# Side-chain swaps in a minibinder against a glyoxalase

The target is a glyoxalase from the Terrabacteria group.

Target sequence: MSVDLAEVCFLTRDVPRLAAFYRDLLGTPSDGDDPVHQTFEQNGLQISIQRDDSTEPEGRQRLVIAFTVDDVDTEHERLRGLGVQVLEPPTTRPWGARNLVVADPDGNRVYLRTLLVG

Starting binder: MTLEEALAEAFKRVRPIEKALEKNGVDDYIIVVYFDLYKDDNGNLAGDIEEIRVLHADDYDRI

Here is the predicted structure of the unmutated complex.
């Protein structure tokens, strides 16, 4: 058995704020309050959030994460109760997805969706 | 795979795609990572990568 060490690094100007958002979104128990670098470690996997003041937005988001969940309406109520900014409430699309769009603290769009039959 | 493992794997797969597009002068893209979030048999949050899709930058309303 091999363990691939994977370090994924989110770059942000505000580490505690972005880390708190993903902890709330994902429900992870990770701890940390370091203002420069925080790491989520579980089972030998490392996800890092790193301060980088030199990053300039290019005006368009180029990476979107879309989480398929059992019930996006339930997630909407949960995230709204946590103070997450909702950009688009759950809306059913013609191709059979019900999409919720929220903002992370850096203004990036994060999608949650429930796939509908028919 | 745990949710953290799935996210790390997704970013590991995305980074080479992003670099290849930019090396070839393509800058009008969106990469979409679709994750299936669910609870495993123990009630822990888990995830799998469903799909990684590369869209034209104007196709964001098709996510």
């Amino acid at each position: 058995m091999s363990v691939d060490l994977a370090e994924v690094c989110f770059l942000t100007r505000d580490v505690p704020r972005l880390a708190a958002f993903y902890r709330d979104l994902l429900g992870t128990p990770s701890d940390g309050d370091d203002p420069v670098h925080q790491t989520f470690e579980q089972n030998g996997l490392q996800i890092s959030i790193q301060r980088d003041d030199s990053t300039e937005p290019e005006g368009r988001q180029r990476l979107v994460i879309a989480f398929t969940v059992d019930d996006v309406d339930t997630e909407h109520e949960r995230l709204r109760g946590l103070g997450v900014q909702v950009l688009e409430p759950p809306t059913t699309r013609p191709w059979g997805a019900r999409n919720l769009v929220v903002a992370d603290p850096d203004g990036n769009r994060v999608y949650l969706r429930t796939l509908l039959v028919g | 795979m745990t949710l953290e493992e799935a996210l790390a794997e997704a970013f590991k797969r995305v980074r080479p795609i992003e670099k290849a597009l930019e090396k070839n002068g393509v800058d009008d893209y969106i990469i979409v990572v679709y994750f299936d979030l669910y609870k495993d048999d123990n009630g822990n949050l888990a995830g799998d990568i469903e799909e990684i899709r590369v869209l034209h930058a104007d196709d964001y309303d098709r996510i």

All structures and binding outcomes here are computer predictions, not measurements.

## Mutant 1

Swapping Y34M, E50Q and D61A into the starting binder, the first parent, makes the modelled interaction much weaker. No reliable pose emerges. In the parent, Tyr34 rests against target Ala66 and Arg113, while Glu50 hydrogen-bonds to target Thr68 and forms a salt bridge with Arg113. Removing both the ring and the charge beside that arginine may be the cause.

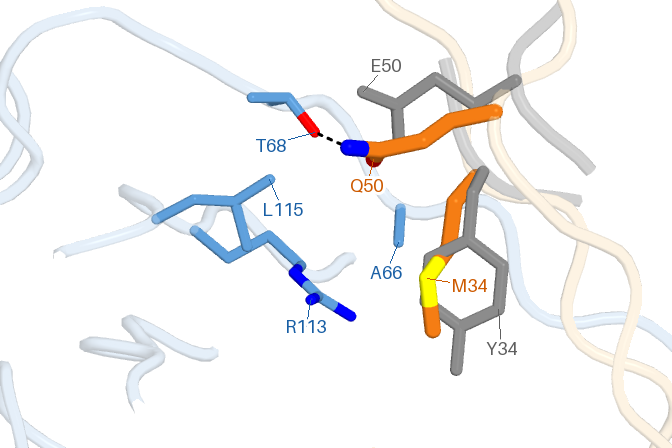
Y34M and E50Q near target Ala66, Thr68 and Arg113, with old side chains gray, new ones orange and target residues blue. Only one of the repeated predictions is pictured each time, with dashes for its possible hydrogen bonds; the discussion ignores those that don't recur across predictions.

## Mutant 2

With K12Y, E22N and I63Y, the binder is far less likely to bind, by the model, and its placement is uncertain. Only Ile63 has steady contacts in the parent, lying against target Val64 and Tyr111 and hydrogen-bonding to Asn99 through its backbone. Tyrosine may be too bulky there.

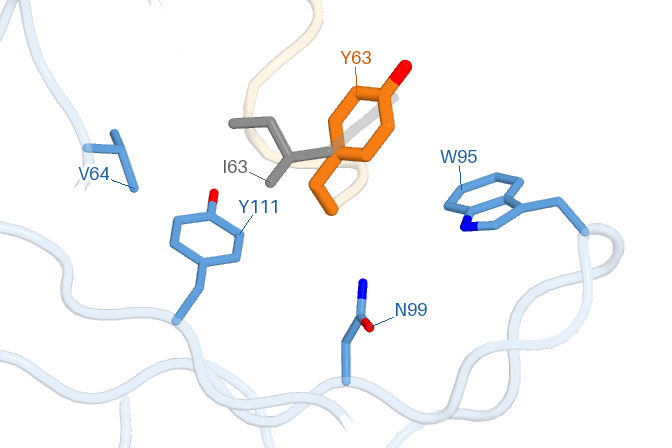
I63Y beside target Val64, Asn99 and Tyr111.

## Mutant 3

The combination F11L, R62Q and I63M is computed to be unfavorable. Leu11 keeps target Val8 and Phe10 but loses Leu63, suggesting that the larger ring reaches further. Met63 still touches target Val64 and Tyr111, without the bond to Asn99, and Gln62 gives up a faint contact with target Trp95.

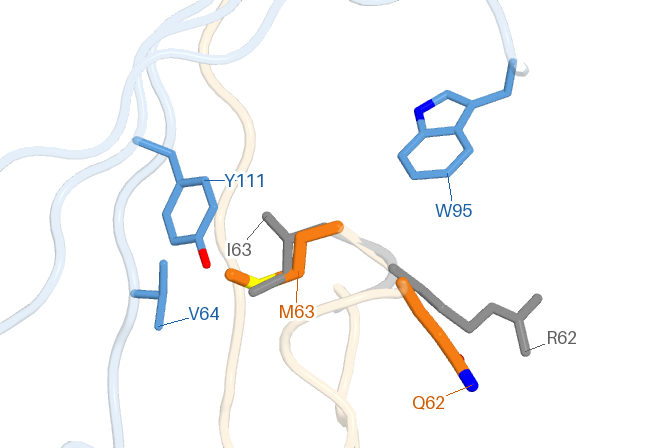
I63M and R62Q near target Val64, Trp95 and Tyr111.

## Mutant 4

F11L, V33F and E50L weaken the modelled interaction sharply, leaving no dependable pose. The parent's Val33 pairs backbone to backbone with target Val64 and Ala66, and a large ring could disturb that pairing. Leu50 also cannot form a salt bridge.

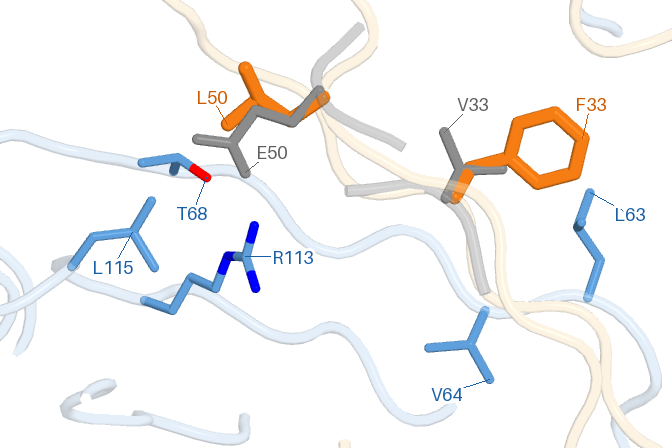
V33F and E50L near target Leu63, Val64, Thr68 and Arg113.

## Mutant 5

Together, E5S, I31V and Y34K are computed to be strongly unfavorable. The complex is too uncertain to read. Shorter side chains replace Glu5 and Ile31, which touch target Leu45 and Leu63 respectively, and Lys34 would bring a positive charge toward target Arg113, probably repelling it.

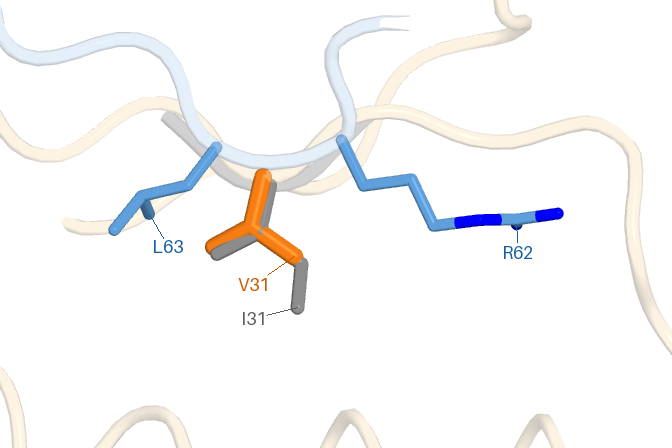
I31V beside target Arg62 and Leu63.

## Mutant 6

A binder carrying V14I, Y34K and F35Y is much less likely to bind, by the model. Again no pose is convincing. Lys34 is a recurring suspect, though the other swaps enlarge Val14 and Phe35, which sit against target Leu63 and Phe67 respectively.

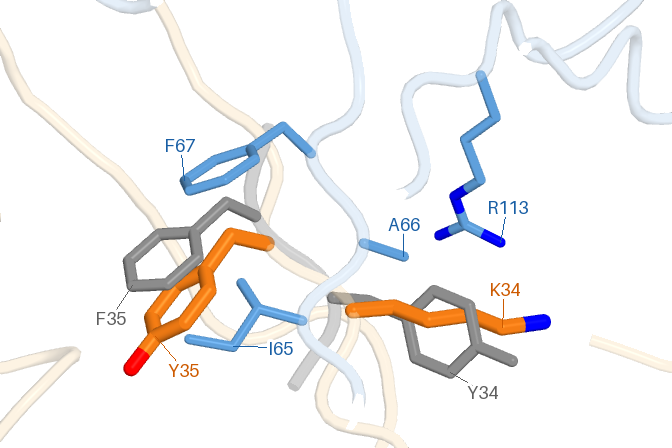
F35Y and Y34K near target Ala66, Phe67 and Arg113.

## Mutant 7

After D27S, I31E and L37E, the modelled interaction is far weaker, with no settled pose. The parent's Ile31 covers target Leu63, and Leu37 covers target Phe67 and Val69. Burying carboxylates against these nonpolar groups would strip them of water without supplying a partner.

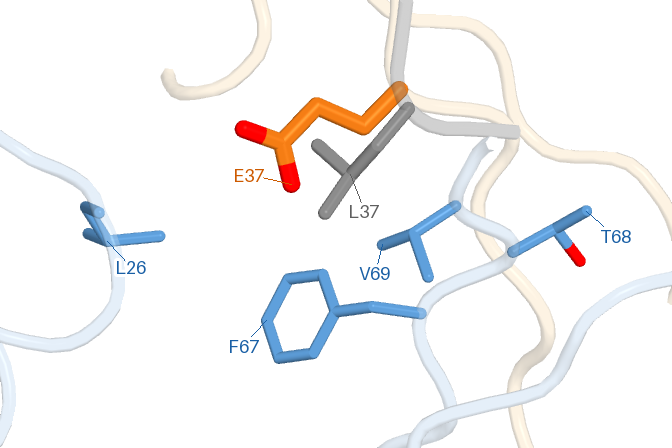
L37E among target Leu26, Phe67, Thr68 and Val69.

## Mutant 8

E4I, A8F and R15E make the modelled interaction stronger. Ile4 keeps the glutamate's contacts with target Gln42, Leu45 and Ile47, and adds Phe40. Where Ala8 only grazes target Val8, Phe8 lies against Leu5, Glu7, Val8 and Leu45. Glu15 merely brushes the target, so greater nonpolar burial is the likely explanation. This mutant becomes the parent.

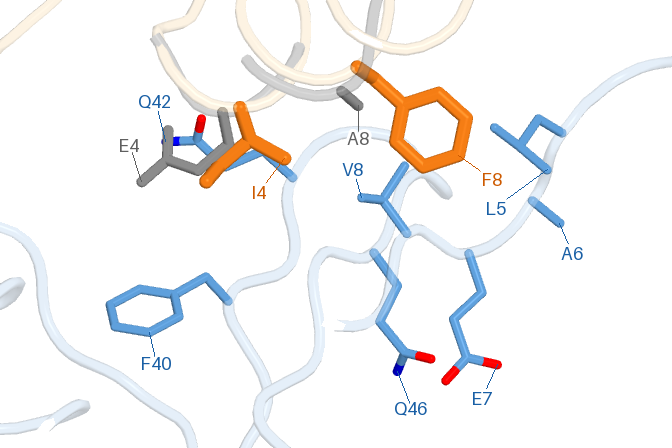
E4I and A8F near target Leu5, Val8, Phe40 and Gln42.

## Mutant 9

The swaps E5M, Y34K and D61V are computed to be highly unfavorable, and the binder finds no clear placement. Methionine cannot replace Glu5's side-chain hydrogen bond to target Asn43. Lys34 again accompanies a lost pose, although it is never tested alone.

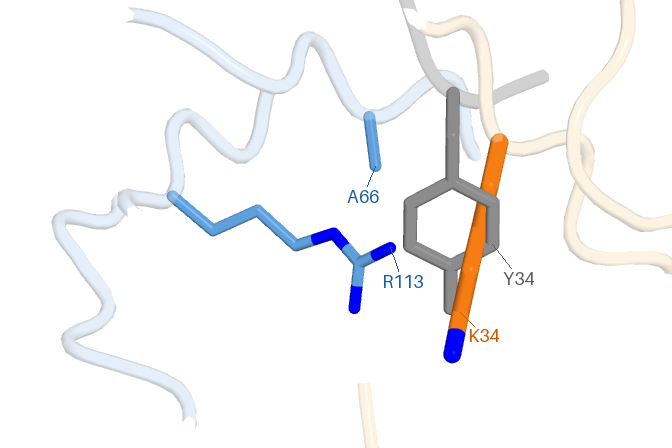
Y34K beside target Ala66 and Arg113.

## Mutant 10

D27Y, I30Q and I31F leave the binder far less likely to bind, by the model. Phe31 preserves the backbone pairing and the contact with target Leu63. However, Tyr27 loses the backbone bond to target Arg62, and polar Gln30 only skims target Val64, which Ile30 covers. This end of the strand probably loosens.

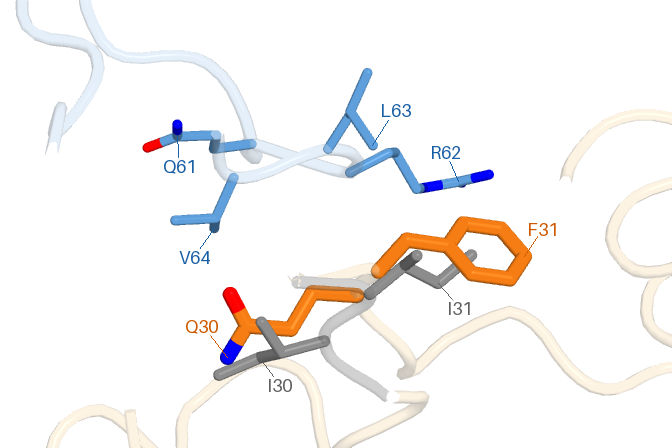
I31F and I30Q along target Gln61, Arg62, Leu63 and Val64.

## Mutant 11

With F8M, D27E and Y60E, the modelled interaction is essentially unchanged. Met8 retains target Val8 and Leu45 but loses Leu5 and Glu7. Glu27 keeps the bond to target Arg62, and Glu60 gains a salt bridge with target Arg109. Gains and losses may cancel, and the parent stays.

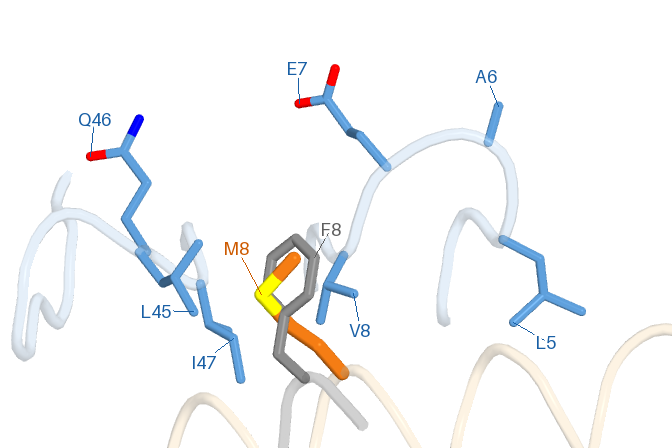
F8M near target Leu5, Glu7, Val8 and Leu45.

## Mutant 12

I4V, P16L and R62L yield a binder that is more likely to bind, by the model. Val4 keeps the isoleucine's contacts and adds target Gln46. The backbones of binder Leu3 and Val4 now hydrogen-bond to target Gln42, suggesting a closer-seated helix. Leu16 has no steady contact and Leu62 hardly reaches target Trp95, so contacts do not explain any contribution from them. All three swaps carry forward.

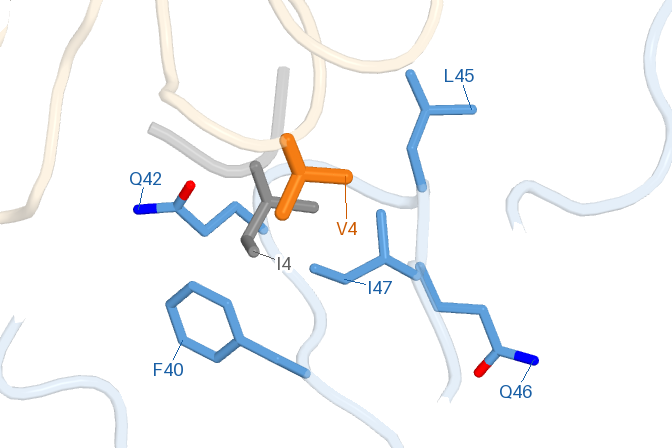
I4V among target Phe40, Gln42, Leu45, Gln46 and Ile47.

## Mutant 13

The set L3G, L45E and A57G is computed to be unfavorable. Binder Glu45 keeps target Leu26 and adds Gly27, but loses Thr28 and Phe40. The bonds from binder positions 3, 4 and 45 to target Gln42 all disappear, and Gly57 loosens from target Arg60. A flexible glycine in the helix and a charge in a greasy patch plausibly outweigh a new salt bridge from binder Asp28 to that arginine.

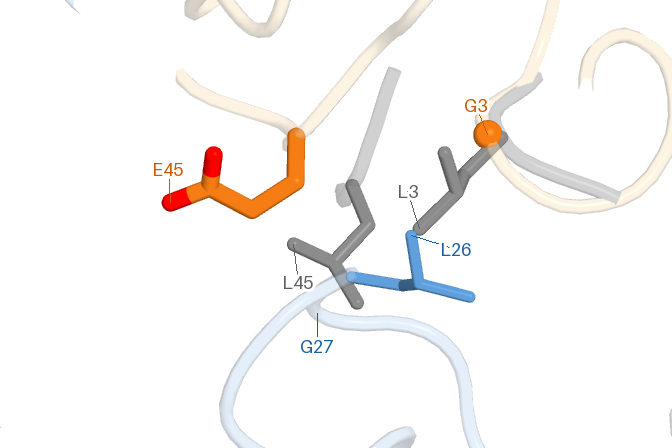
L45E and L3G near target Leu26 and Gly27, with the old binder laid onto the new pose.

## Mutant 14

Under F11Y, I30D and I63N, the modelled interaction becomes much weaker and no trustworthy pose remains. Each swap adds polarity at a nonpolar contact. In the parent, Phe11 sits among target Val8, Phe10, Leu63 and Ile65, while Ile30 and Ile63 both touch target Val64.

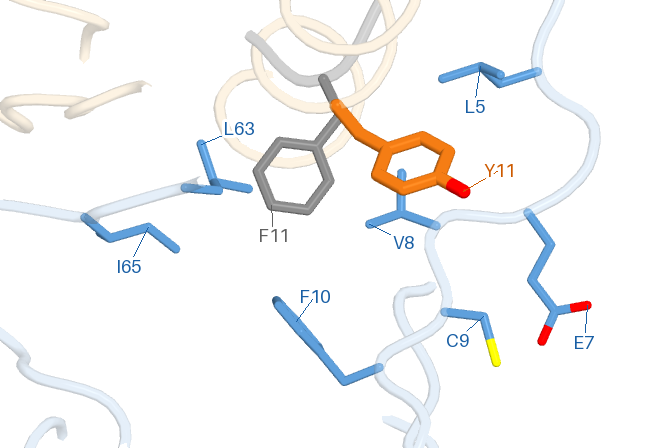
F11Y near target Val8, Phe10, Leu63 and Ile65, with the mutant laid onto the parent's pose.

## Mutant 15

V4L, F8K and L62R make the binder less likely to bind, by the model. Leu4 loses target Phe40 and Gln42 and only grazes its remaining neighbors, while Lys8 makes little contact. Bonds from binder Leu3 and Glu5 to target Gln42 and Asn43 also vanish. Leucine's different branching or lysine's charge may unseat the helix.

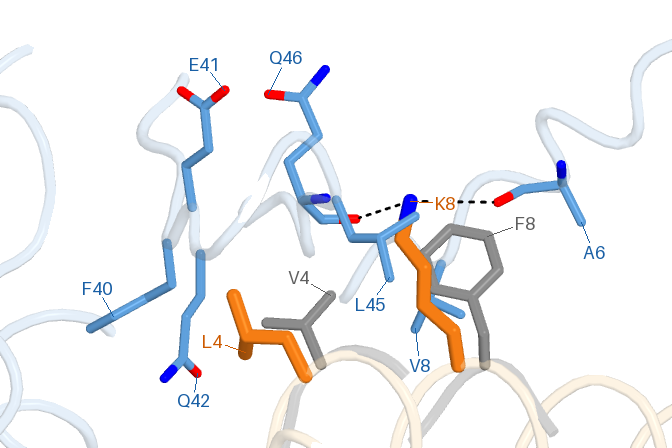
V4L and F8K near target Val8, Phe40, Gln42 and Leu45.

## Mutant 16

Introducing V4I, F35E and D41E strengthens the modelled interaction. Ile4 keeps every valine contact and adds target Glu41, and binder Phe11 gains target Ile47. Glu35 loses target Ile65 but retains Phe67 and the backbone pairing with Ala66 and Thr68, so a ring seems dispensable there. Binder Glu41 makes no steady contact. The gain cannot be assigned to one swap, and this mutant becomes the parent.

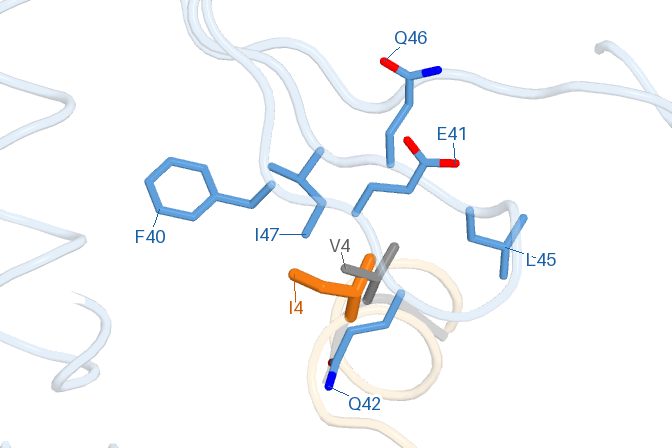
V4I among target Phe40, Glu41, Gln42, Leu45 and Ile47.

## Mutant 17

Y29M, I31V and E50Y are computed to be unfavorable. Val31 keeps the isoleucine's contacts, but Met29 only brushes target Arg62, which Tyr29 rests on. Tyr50 loses both the hydrogen bond to target Thr68 and the salt bridge with Arg113. Binder Asp27 and Ile30 also release target Arg62 and Val64 respectively, suggesting a looser strand. The parent stays.

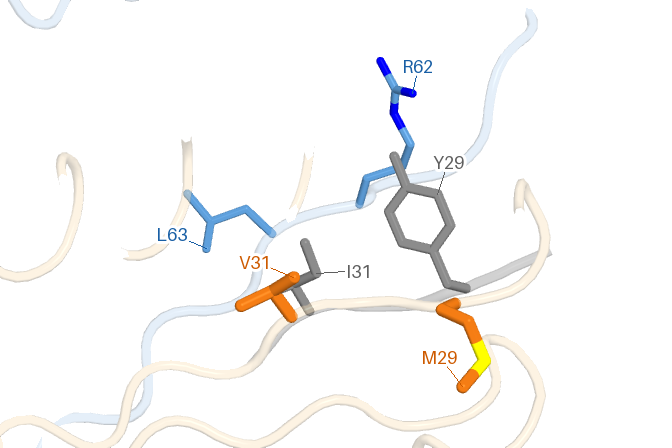
I31V and Y29M beside target Arg62 and Leu63.

## What the predictions favor

The best design is mutant 16, which has a confidently modelled interface and is predicted to be far more likely to bind than the start. Its net swaps are E4I, A8F, R15E, P16L, F35E, D41E and R62L.

Final binder: MTLIEALFEAFKRVELIEKALEKNGVDDYIIVVYEDLYKDENGNLAGDIEEIRVLHADDYDLI

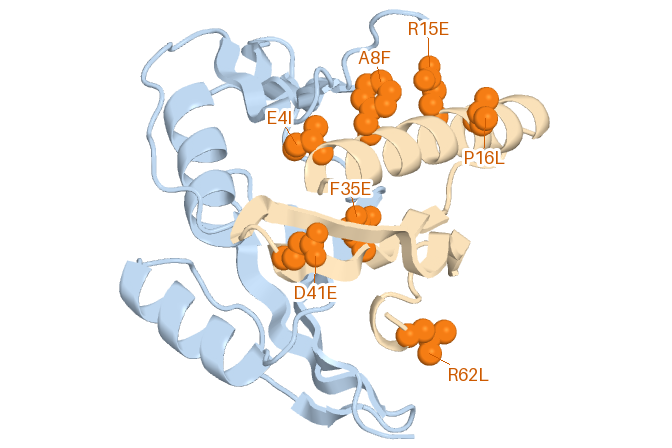
The final complex, with the target pale blue, the binder pale orange and side chains that differ from the start as orange spheres.

Because swaps always come in groups, the preferences at single positions are inferences. The predictions favor a binder strand that pairs through positions 31, 33, 35 and 37 with target Arg62, Val64, Ala66 and Thr68. Binder positions 30, 31, 37 and 63 suit aliphatic side chains, whereas 35 accepts glutamate. Tyr34 and Glu50 supply a ring and a negative charge for target Arg113.

On the binder helix, the model prefers beta-branched isoleucine or valine at 4, facing target Phe40, Leu45 and Ile47. Position 8 suits a large nonpolar side chain, phenylalanine or perhaps methionine, and position 11 suits phenylalanine. Binder Leu3 and Leu45 help hold the region around target Leu26, Thr28 and Gln42.

The changes to avoid, by these predictions, are lysine at binder 8 or 34, loss of the acid at 50, glycine at 3, and polar or charged side chains at 11, 30, 31, 37, 45 and 63.